The target is Profilin-A from Physarum polycephalum.

Target sequence: SWQAYVDDQLVGTGHVIGAAIIGHDGNVWASKNLSLKAGEGAKIVNGFKDSASVLSGGIFVDGQKYLTIKADDKSIYGKKGAGGVVLVKTGQSVLIGHYNETIQPGQATTVVEKLADYLRENGY

Starting nanobody, numbered sequentially rather than by an antibody scheme: QLQLVESGGGLVQAGGSMRLSCAASRNVRSYGMGWHRQAPGKQRELVAKILPDFAKYADSVKGRFTISRDNTKNTVYLQMNSLKVEDTAVYYCAAFNVLTKTRYWGQGTQVTVSS

Predicted complex (target, then binder):
């Protein structure tokens, strides 16, 4: 299941403290320690189509605003204090990872990007 | 280390059906799972894969083969219907760990389709 991927391949690595996988319609397929507020899924998906808007206005995840430090059609990275979020778009989904000060941002980006690569290679 | 054991192969007449099973030695719920086959004198080819609940098939088996998994039993299945002589091959179960990029193979099970 998609929940097994969130549990084992994201949160279970210890390199994100919360995670979610959502479809391009904004609906949540699975999540752990991360609860998107109403409308956030759709705005996250649309952010990949309008990098300038999220770079200037930030990105909201689980009710928290993150300063966008990178945004393109495949990846959006946001930062809030010593923590942040990693958002990576695949052919059918968006992977979301949340990290705090106990986790190096590079560890979080690597885990989320590797799973995204795997999904893309397999048509997701 | 993960071990995969296939079973259920054998001899079947064309038009018949057969179900292969692949038992994993540990929890594989977050692995990509698949079936490959190798006919005599040919290279091993993908038959079907499932990730995590979505299946994809080689064109030659679409509509005839179904891959499924039961994570409570750590088992993956391949239901093969409307079998053809060209489906004759050794069938291998495969598991793929996304983070380590490690692929695991079973020892294979022979499927022979007679006319």
């Amino acid at each position: 299941s998609w929940q097994a991927y969130v549990d084992d391949q994201l949160v279970g690595t210890g390199h994100v403290i919360g995670a979610a996988i959502i479809g391009h319609d904004g609906n949540v397929w699975a999540s752990k320690n991360l609860s998107l507020k109403a409308g956030e899924g759709a705005k996250i998906v649309n952010g990949f189509k309008d990098s300038a808007s999220v770079l200037s206005g930030g990105i909201f995840v689980d009710g928290q605003k993150y300063l966008t430090i990178k945004a393109d059609d495949k990846s959006i990275y946001g930062k809030k204090g010593a923590g942040g979020v990693v958002l990576v778009k695949t052919g059918q989904s968006v992977l979301i990872g949340h990290y705090n000060e106990t986790i190096q941002p590079g560890q979080a980006t690597t885990v989320v990007e590797k799973l995204a690569d795997y999904l893309r290679e397999n048509g997701y | 280390q993960l071990q995969l054991v296939e079973s259920g192969g054998g001899l079947v007449q064309a038009g018949g059906s057969m179900r292969l099973s692949c038992a994993a030695s540990r929890n594989v719920r977050s692995y990509g799972m698949g079936w490959h086959r190798q006919a005599p004198g040919k290279q091993r080819e993908l038959v079907a894969k499932i990730l995590p609940d979505f299946a994809k098939y080689a064109d030659s088996v679409k509509g005839r083969f179904t891959i499924s998994r039961d994570n409570t039993k750590n088992t993956v299945y391949l239901q093969m219907n409307s079998l053809k002589v060209e489906d004759t091959a050794v069938y291998y179960c495969a598991a793929f760990n996304v983070l380590t990029k490690t692929r695991y193979w079973g020892q294979g099970t022979q499927v022979t389709v007679s006319s």

Every structure and binding outcome described here is a computational prediction, not a measurement.

The first variant carries Pro52Gly + Phe54Arg in the binder's CDR2. Scoring against the target places it level with the starting sequence, and both are predicted to bind poorly. Glycine frees the backbone and arginine replaces an aromatic ring with a positive charge, but neither molecule has a reliable binding position from which to read contacts. The starting sequence remains the working design.

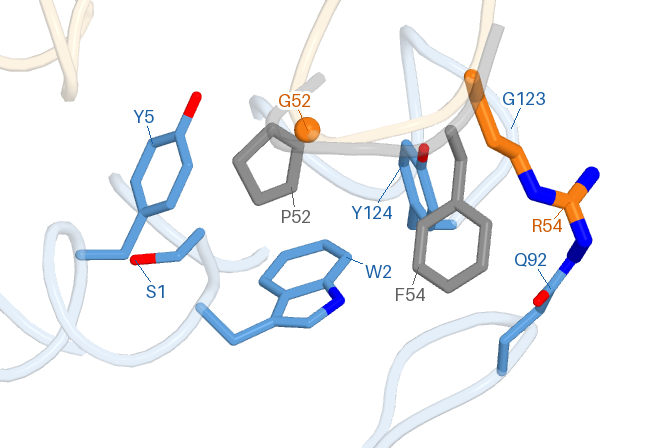
Pro52Gly + Phe54Arg near target Trp2, Tyr5 and Tyr124, with old side chains in gray, new ones in orange and target residues in blue. Dashes in these pictures mark polar contacts in a single prediction; the text goes by what most predictions agree on, which may be fewer bonds.

It would seem that Phe54Leu leaves predicted affinity about where it was. Leucine keeps this CDR2 position hydrophobic while removing the ring. The binder's placement is still uncertain, and the mutation is not kept.

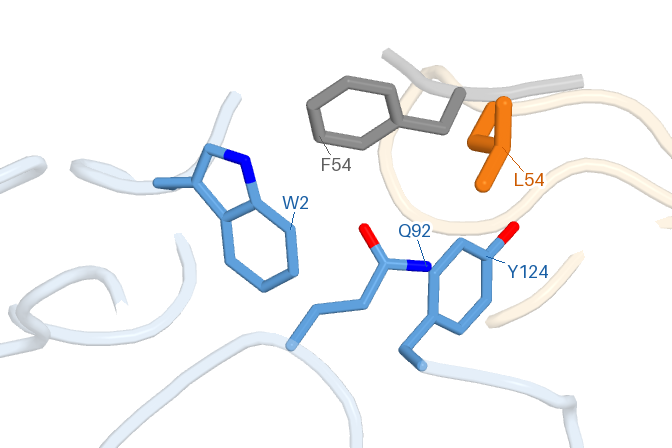
Phe54Leu with target Trp2, Gln92 and Tyr124.

For Lys56Thr + Val98Tyr + Leu99Ser, predicted binding stays equally poor. The variant removes a charge from CDR2 and exchanges two aliphatic CDR3 side chains for ones bearing hydroxyls. No dependable interface emerges, so the working design is unchanged.

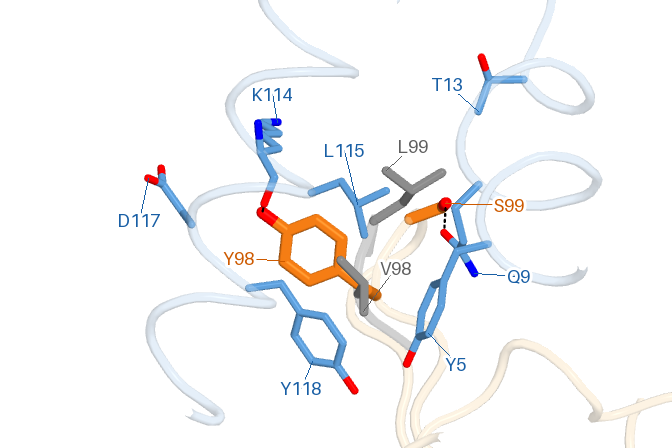
Val98Tyr + Leu99Ser with target residues including Gln9, Leu115 and Tyr118.

Scoring of Lys49His + Phe54Glu + Leu99Tyr places its predicted binding as low as that of the working design. CDR2 becomes more negative and CDR3 gains an aromatic ring, yet the binder finds no definite orientation. The set is dropped.

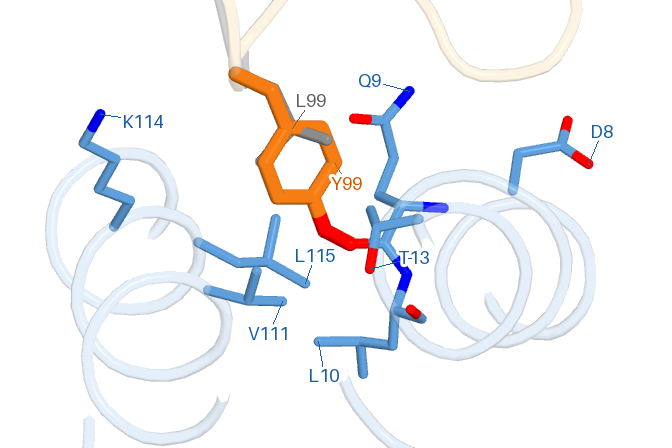
Leu99Tyr with target residues including Gln9, Thr13, Val111 and Lys114.

Arg29Met, in CDR1, would seem to leave modelled affinity just as weak. A long, charged side chain gives way to a flexible, nonpolar one without settling where the binder sits, and Arg29 stays.

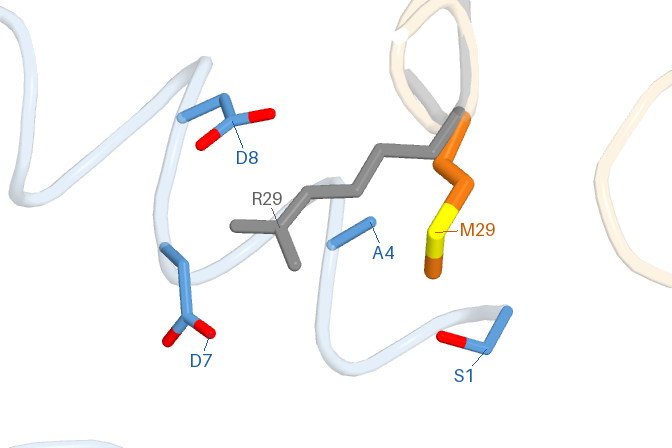
Arg29Met with target Ser1, Ala4, Asp7 and Asp8.

For Phe96Tyr, computed binding is roughly steady. The mutation adds only a hydroxyl to a CDR3 ring, and the complex is too uncertain to show whether that group finds a partner. Phe96 is retained.

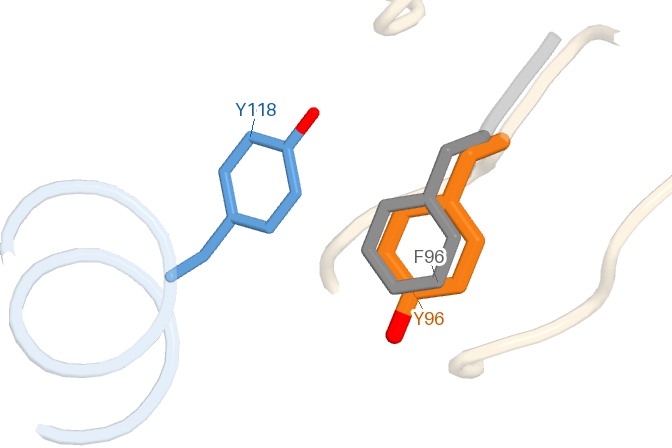
Phe96Tyr with target Tyr118.

Scoring of Arg29Tyr + Asp53Gly + Ala55Trp predicts binding as poor as the working design's. Across CDR1 and CDR2, two charges are removed and two large rings added. Aromatic residues are common in antibody interfaces, but these yield no credible arrangement on the target, and the variant is set aside.

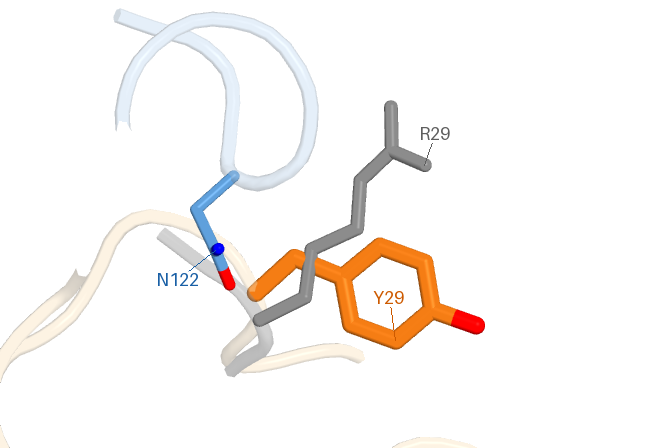
Arg29Tyr with target Asn122, the old binder superimposed on the new pose.

It would seem that Lys49Leu + Asp53Tyr + Phe96Met leaves expected affinity at the same low level. CDR2 becomes more hydrophobic and a CDR3 ring becomes a flexible chain, while the binding mode stays unresolved. None of the three is carried forward.

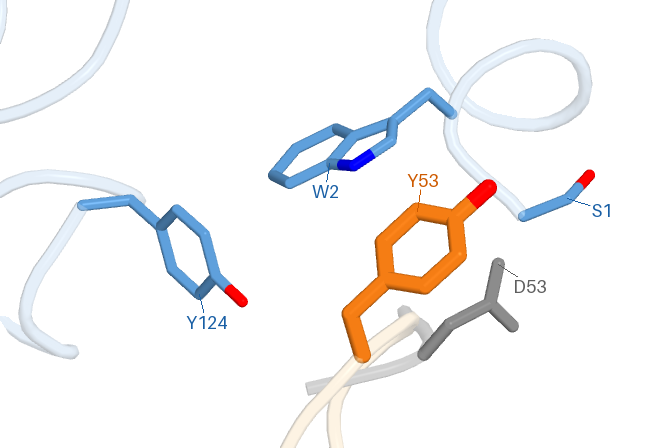
Asp53Tyr with target Ser1, Trp2 and Tyr124.

For Lys56Gln, predicted binding is essentially unchanged. Glutamine keeps this CDR2 position polar without the charge, but there are no trustworthy contacts to compare. The working design is still the starting sequence.

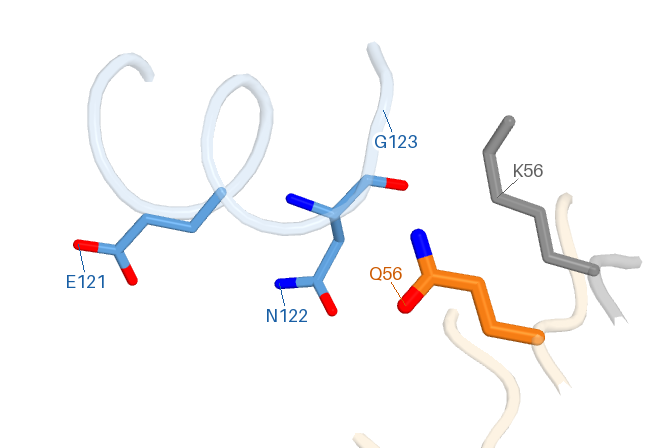
Lys56Gln with target Glu121, Asn122 and Gly123.

Scoring of Phe54Arg alone places it far above the working design in predicted binding. The binder now has a well-defined position, with Arg54 at the target's C-terminal end. There it hydrogen bonds to the backbone of target Asn122 and to target Tyr124, against which it also rests. Arginine plausibly suits this site because it both packs and donates hydrogen bonds, whereas phenylalanine and leucine side chains can only pack.

The first variant contains the same arginine and differs only by Pro52Gly. Glycine therefore cancels the predicted benefit, perhaps by loosening the loop or removing packing surface. The Phe54Arg variant becomes the working design.

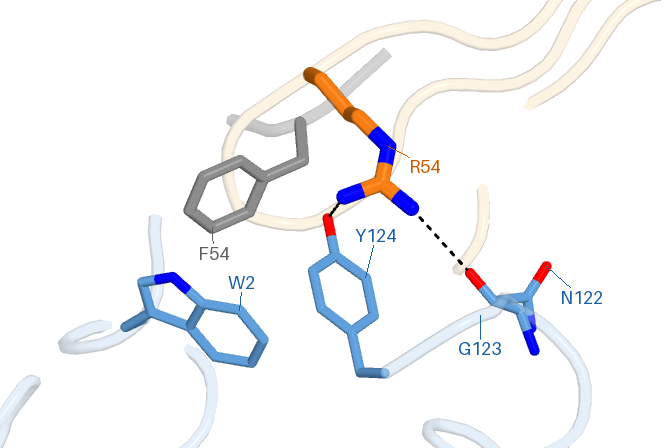
Phe54Arg with target Trp2, Asn122, Gly123 and Tyr124.

It would seem that Pro52Ser + Arg54Pro + Val98Ile leaves predicted affinity far lower. Binder Pro52 lies against target Trp2, Tyr5 and Tyr124. Serine packs against only Ser1 and Trp2 of the target, although its backbone bonds to Tyr124. Proline at position 54 replaces the arginine's contacts with a backbone hydrogen bond to that same tyrosine, and binder Asp53 loses its hydrogen bonds to target Trp2 and Tyr124.

In CDR3, Ile98 keeps valine's contacts with target Leu115 and Tyr118 and adds Tyr5. The CDR2 changes are thus the likelier cause, though the variant does not separate the three mutations. All are discarded.

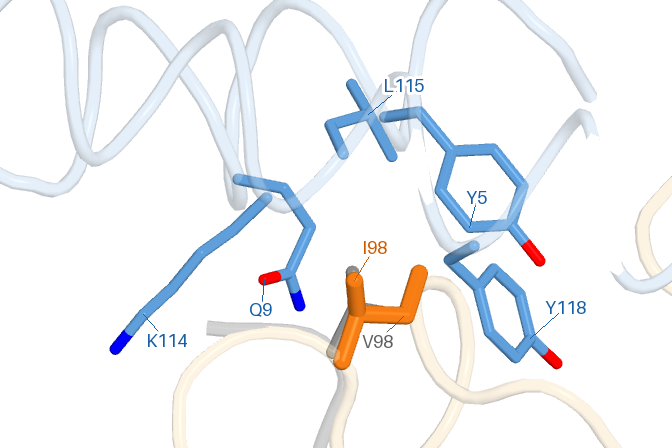
Val98Ile with target residues including Tyr5, Leu115 and Tyr118.

For Arg29Asp + Leu99Ser, modelled binding is higher. Binder position 29 still touches target Ala4 but gives up its salt bridge to Asp8. At binder position 99, leucine packs against target Thr13 and Val111 and makes a backbone hydrogen bond to Lys114. Serine instead bonds to target Gln9 through both backbone and side chain. Binder Asn97 also gains a hydrogen bond to that glutamine, and binder Lys101 settles against target Lys114.

A small polar residue may let CDR3 engage the target's N-terminal helix more closely, although neither mutation is tested alone. Leu99Ser brings no gain in the earlier combination that lacks Arg54, so any benefit probably depends on context. Both mutations enter the working design.

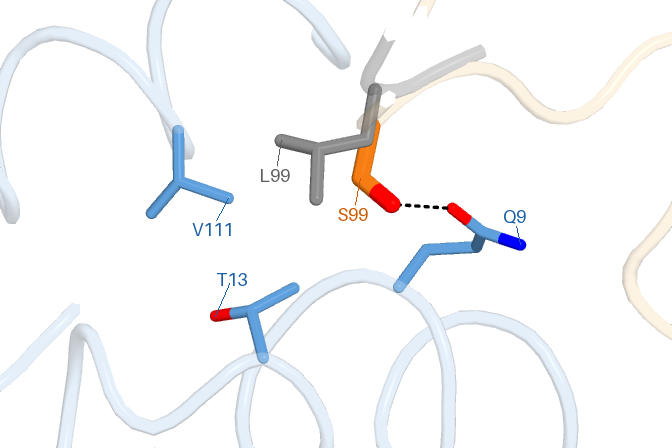
Leu99Ser with target Gln9, Thr13 and Val111.

Scoring of Pro52Met + Val98Leu puts its predicted binding far below that of the working design. Each position keeps its target partners: Trp2, Tyr5 and Tyr124 for residue 52, and Leu115 and Tyr118 for residue 98. Nearby, binder Ser30 loses contact with target Asp8 and binder Lys49 loses a hydrogen bond to target Asn122, while the CDR2 backbone gains bonds to target Tyr124. These exchanges do not readily explain so large a drop, though the longer side chains may fit less well. The pair is rejected.

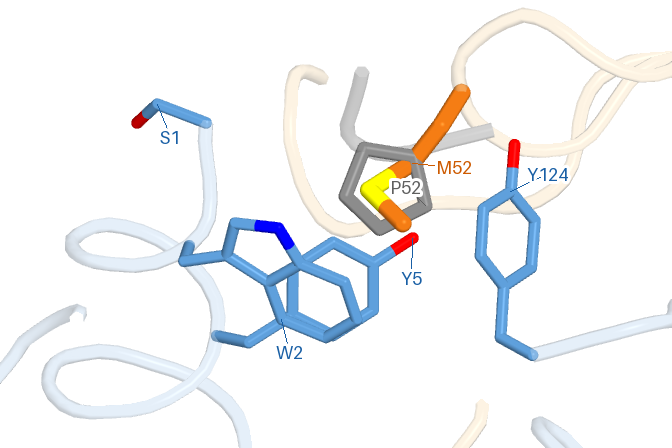
Pro52Met with target Ser1, Trp2, Tyr5 and Tyr124.

Pro52Ile + Lys56Tyr + Asn97Arg would seem to raise predicted affinity. Binder Ile52 keeps proline's aromatic partners and also packs against target Ser1. Its neighbor Leu51 gains target Tyr118 and Leu119, and the backbone of binder Ser30 bonds to target Tyr5, although binder Asp53 loses some packing.

The other two mutations offer little direct contact. Binder Lys56 only grazes target Glu121, and the tyrosine replacing it has no persistent partner. Binder Arg97 loses asparagine's hydrogen bond to target Gln9 and merely brushes that residue and Asp8. Better hydrophobic packing around Ile52 is a reasonable but unproven explanation. All three mutations are carried forward.

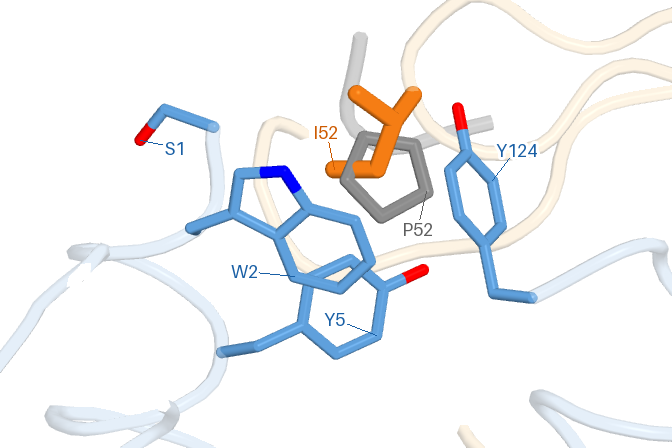
Pro52Ile with target Ser1, Trp2, Tyr5 and Tyr124.

For Leu51Asn + Phe96Val + Ser99Gln, computed binding is much lower. Binder Leu51 sits among target Tyr5, Tyr118, Leu119, Asn122 and Tyr124. Asparagine hydrogen bonds to most of these but packs against only Tyr118 and Asn122. In CDR3, Val96 scarcely reaches target Tyr118, on which Phe96 rests, while Gln99 extends its contacts to target Thr13 and Val111.

The new hydrogen bonds may fail to repay the lost nonpolar contact and the cost of stripping water from the amides, although the share of each mutation is unknown. The working design stands.

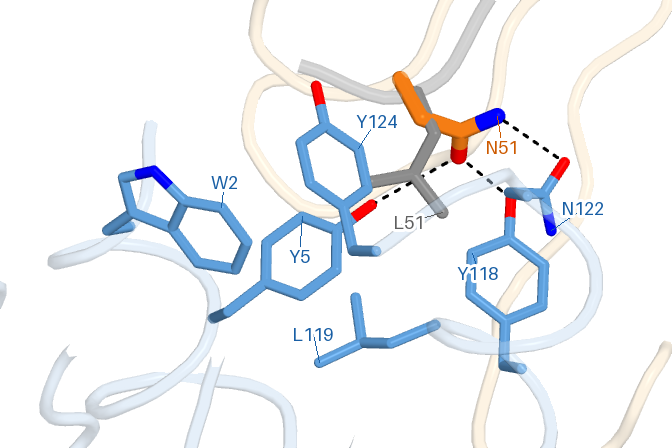
Leu51Asn with target residues including Tyr5, Tyr118, Leu119, Asn122 and Tyr124.

Scoring of Ser30Phe + Asp53Trp places it far below the working design in predicted binding. Binder Ser30 fits closely against target Ala4, Tyr5, Asp8 and Gln9, its hydroxyl bonding to the last two. Binder Asp53 bonds to target Tyr124 through backbone and side chain. With bulky rings at both positions, the binder can no longer be placed reliably. Crowding and lost hydrogen bonds are likely causes, and either mutation could be responsible. Neither is kept.

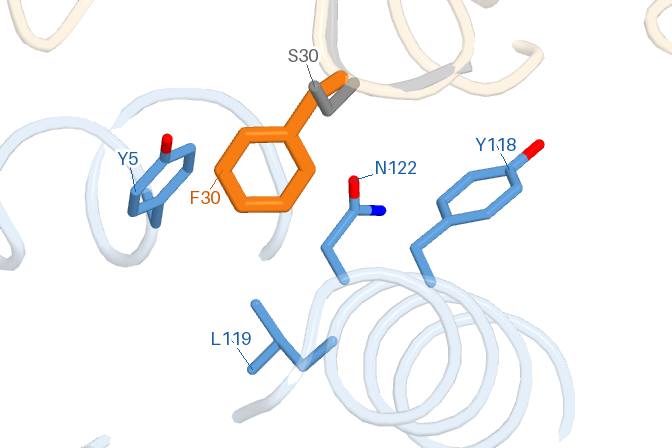
Ser30Phe with target Tyr5, Tyr118, Leu119 and Asn122, the old binder superimposed on the new pose.

The best design of the series carries Arg29Asp + Pro52Ile + Phe54Arg + Lys56Tyr + Asn97Arg + Leu99Ser. It ranks far above the start in predicted binding, and its interface is modelled with confidence.

Final sequence: QLQLVESGGGLVQAGGSMRLSCAASRNVDSYGMGWHRQAPGKQRELVAKILIDRAYYADSVKGRFTISRDNTKNTVYLQMNSLKVEDTAVYYCAAFRVSTKTRYWGQGTQVTVSS

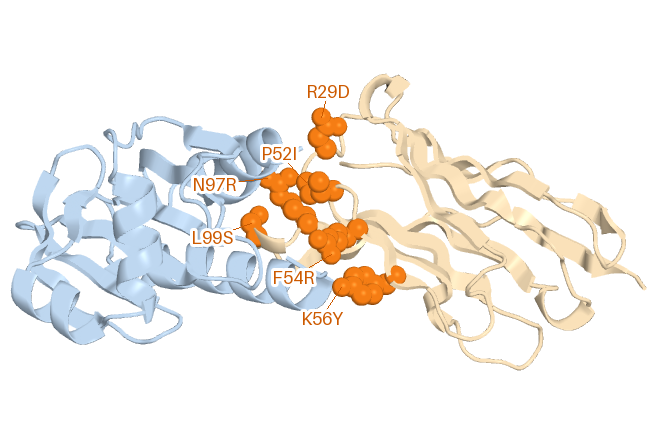
The final complex, with the target in pale blue, the binder in pale orange and side chains that differ from the start as orange spheres.

The predictions favor a binder that spans the target's N-terminal and C-terminal helices and covers the aromatic residues Trp2, Tyr5, Tyr118 and Tyr124. Nonpolar binder side chains supply this cover: Leu51 and Ile52 in CDR2, and Phe96 and Val98 in CDR3. Proline also serves at position 52. At position 54 they favor arginine, the only individually demonstrated gain, which in the final model lies against target Tyr124.

Around this core, the predictions favor small polar residues. Binder Ser30 bonds to target Asp8 and Gln9, binder Ser99 to target Gln9, and binder Asp53 to target Tyr124.

They disfavor glycine at binder position 52 and phenylalanine or leucine at 54. On the weaker evidence of combined mutations, they also disfavor bulky rings at 30 and 53, serine or methionine at 52, proline at 54, larger side chains at 98, and a polar residue at 51 together with loss of the ring at 96. Added hydrogen bonds appear to be a poor substitute for close packing on this target's tyrosines.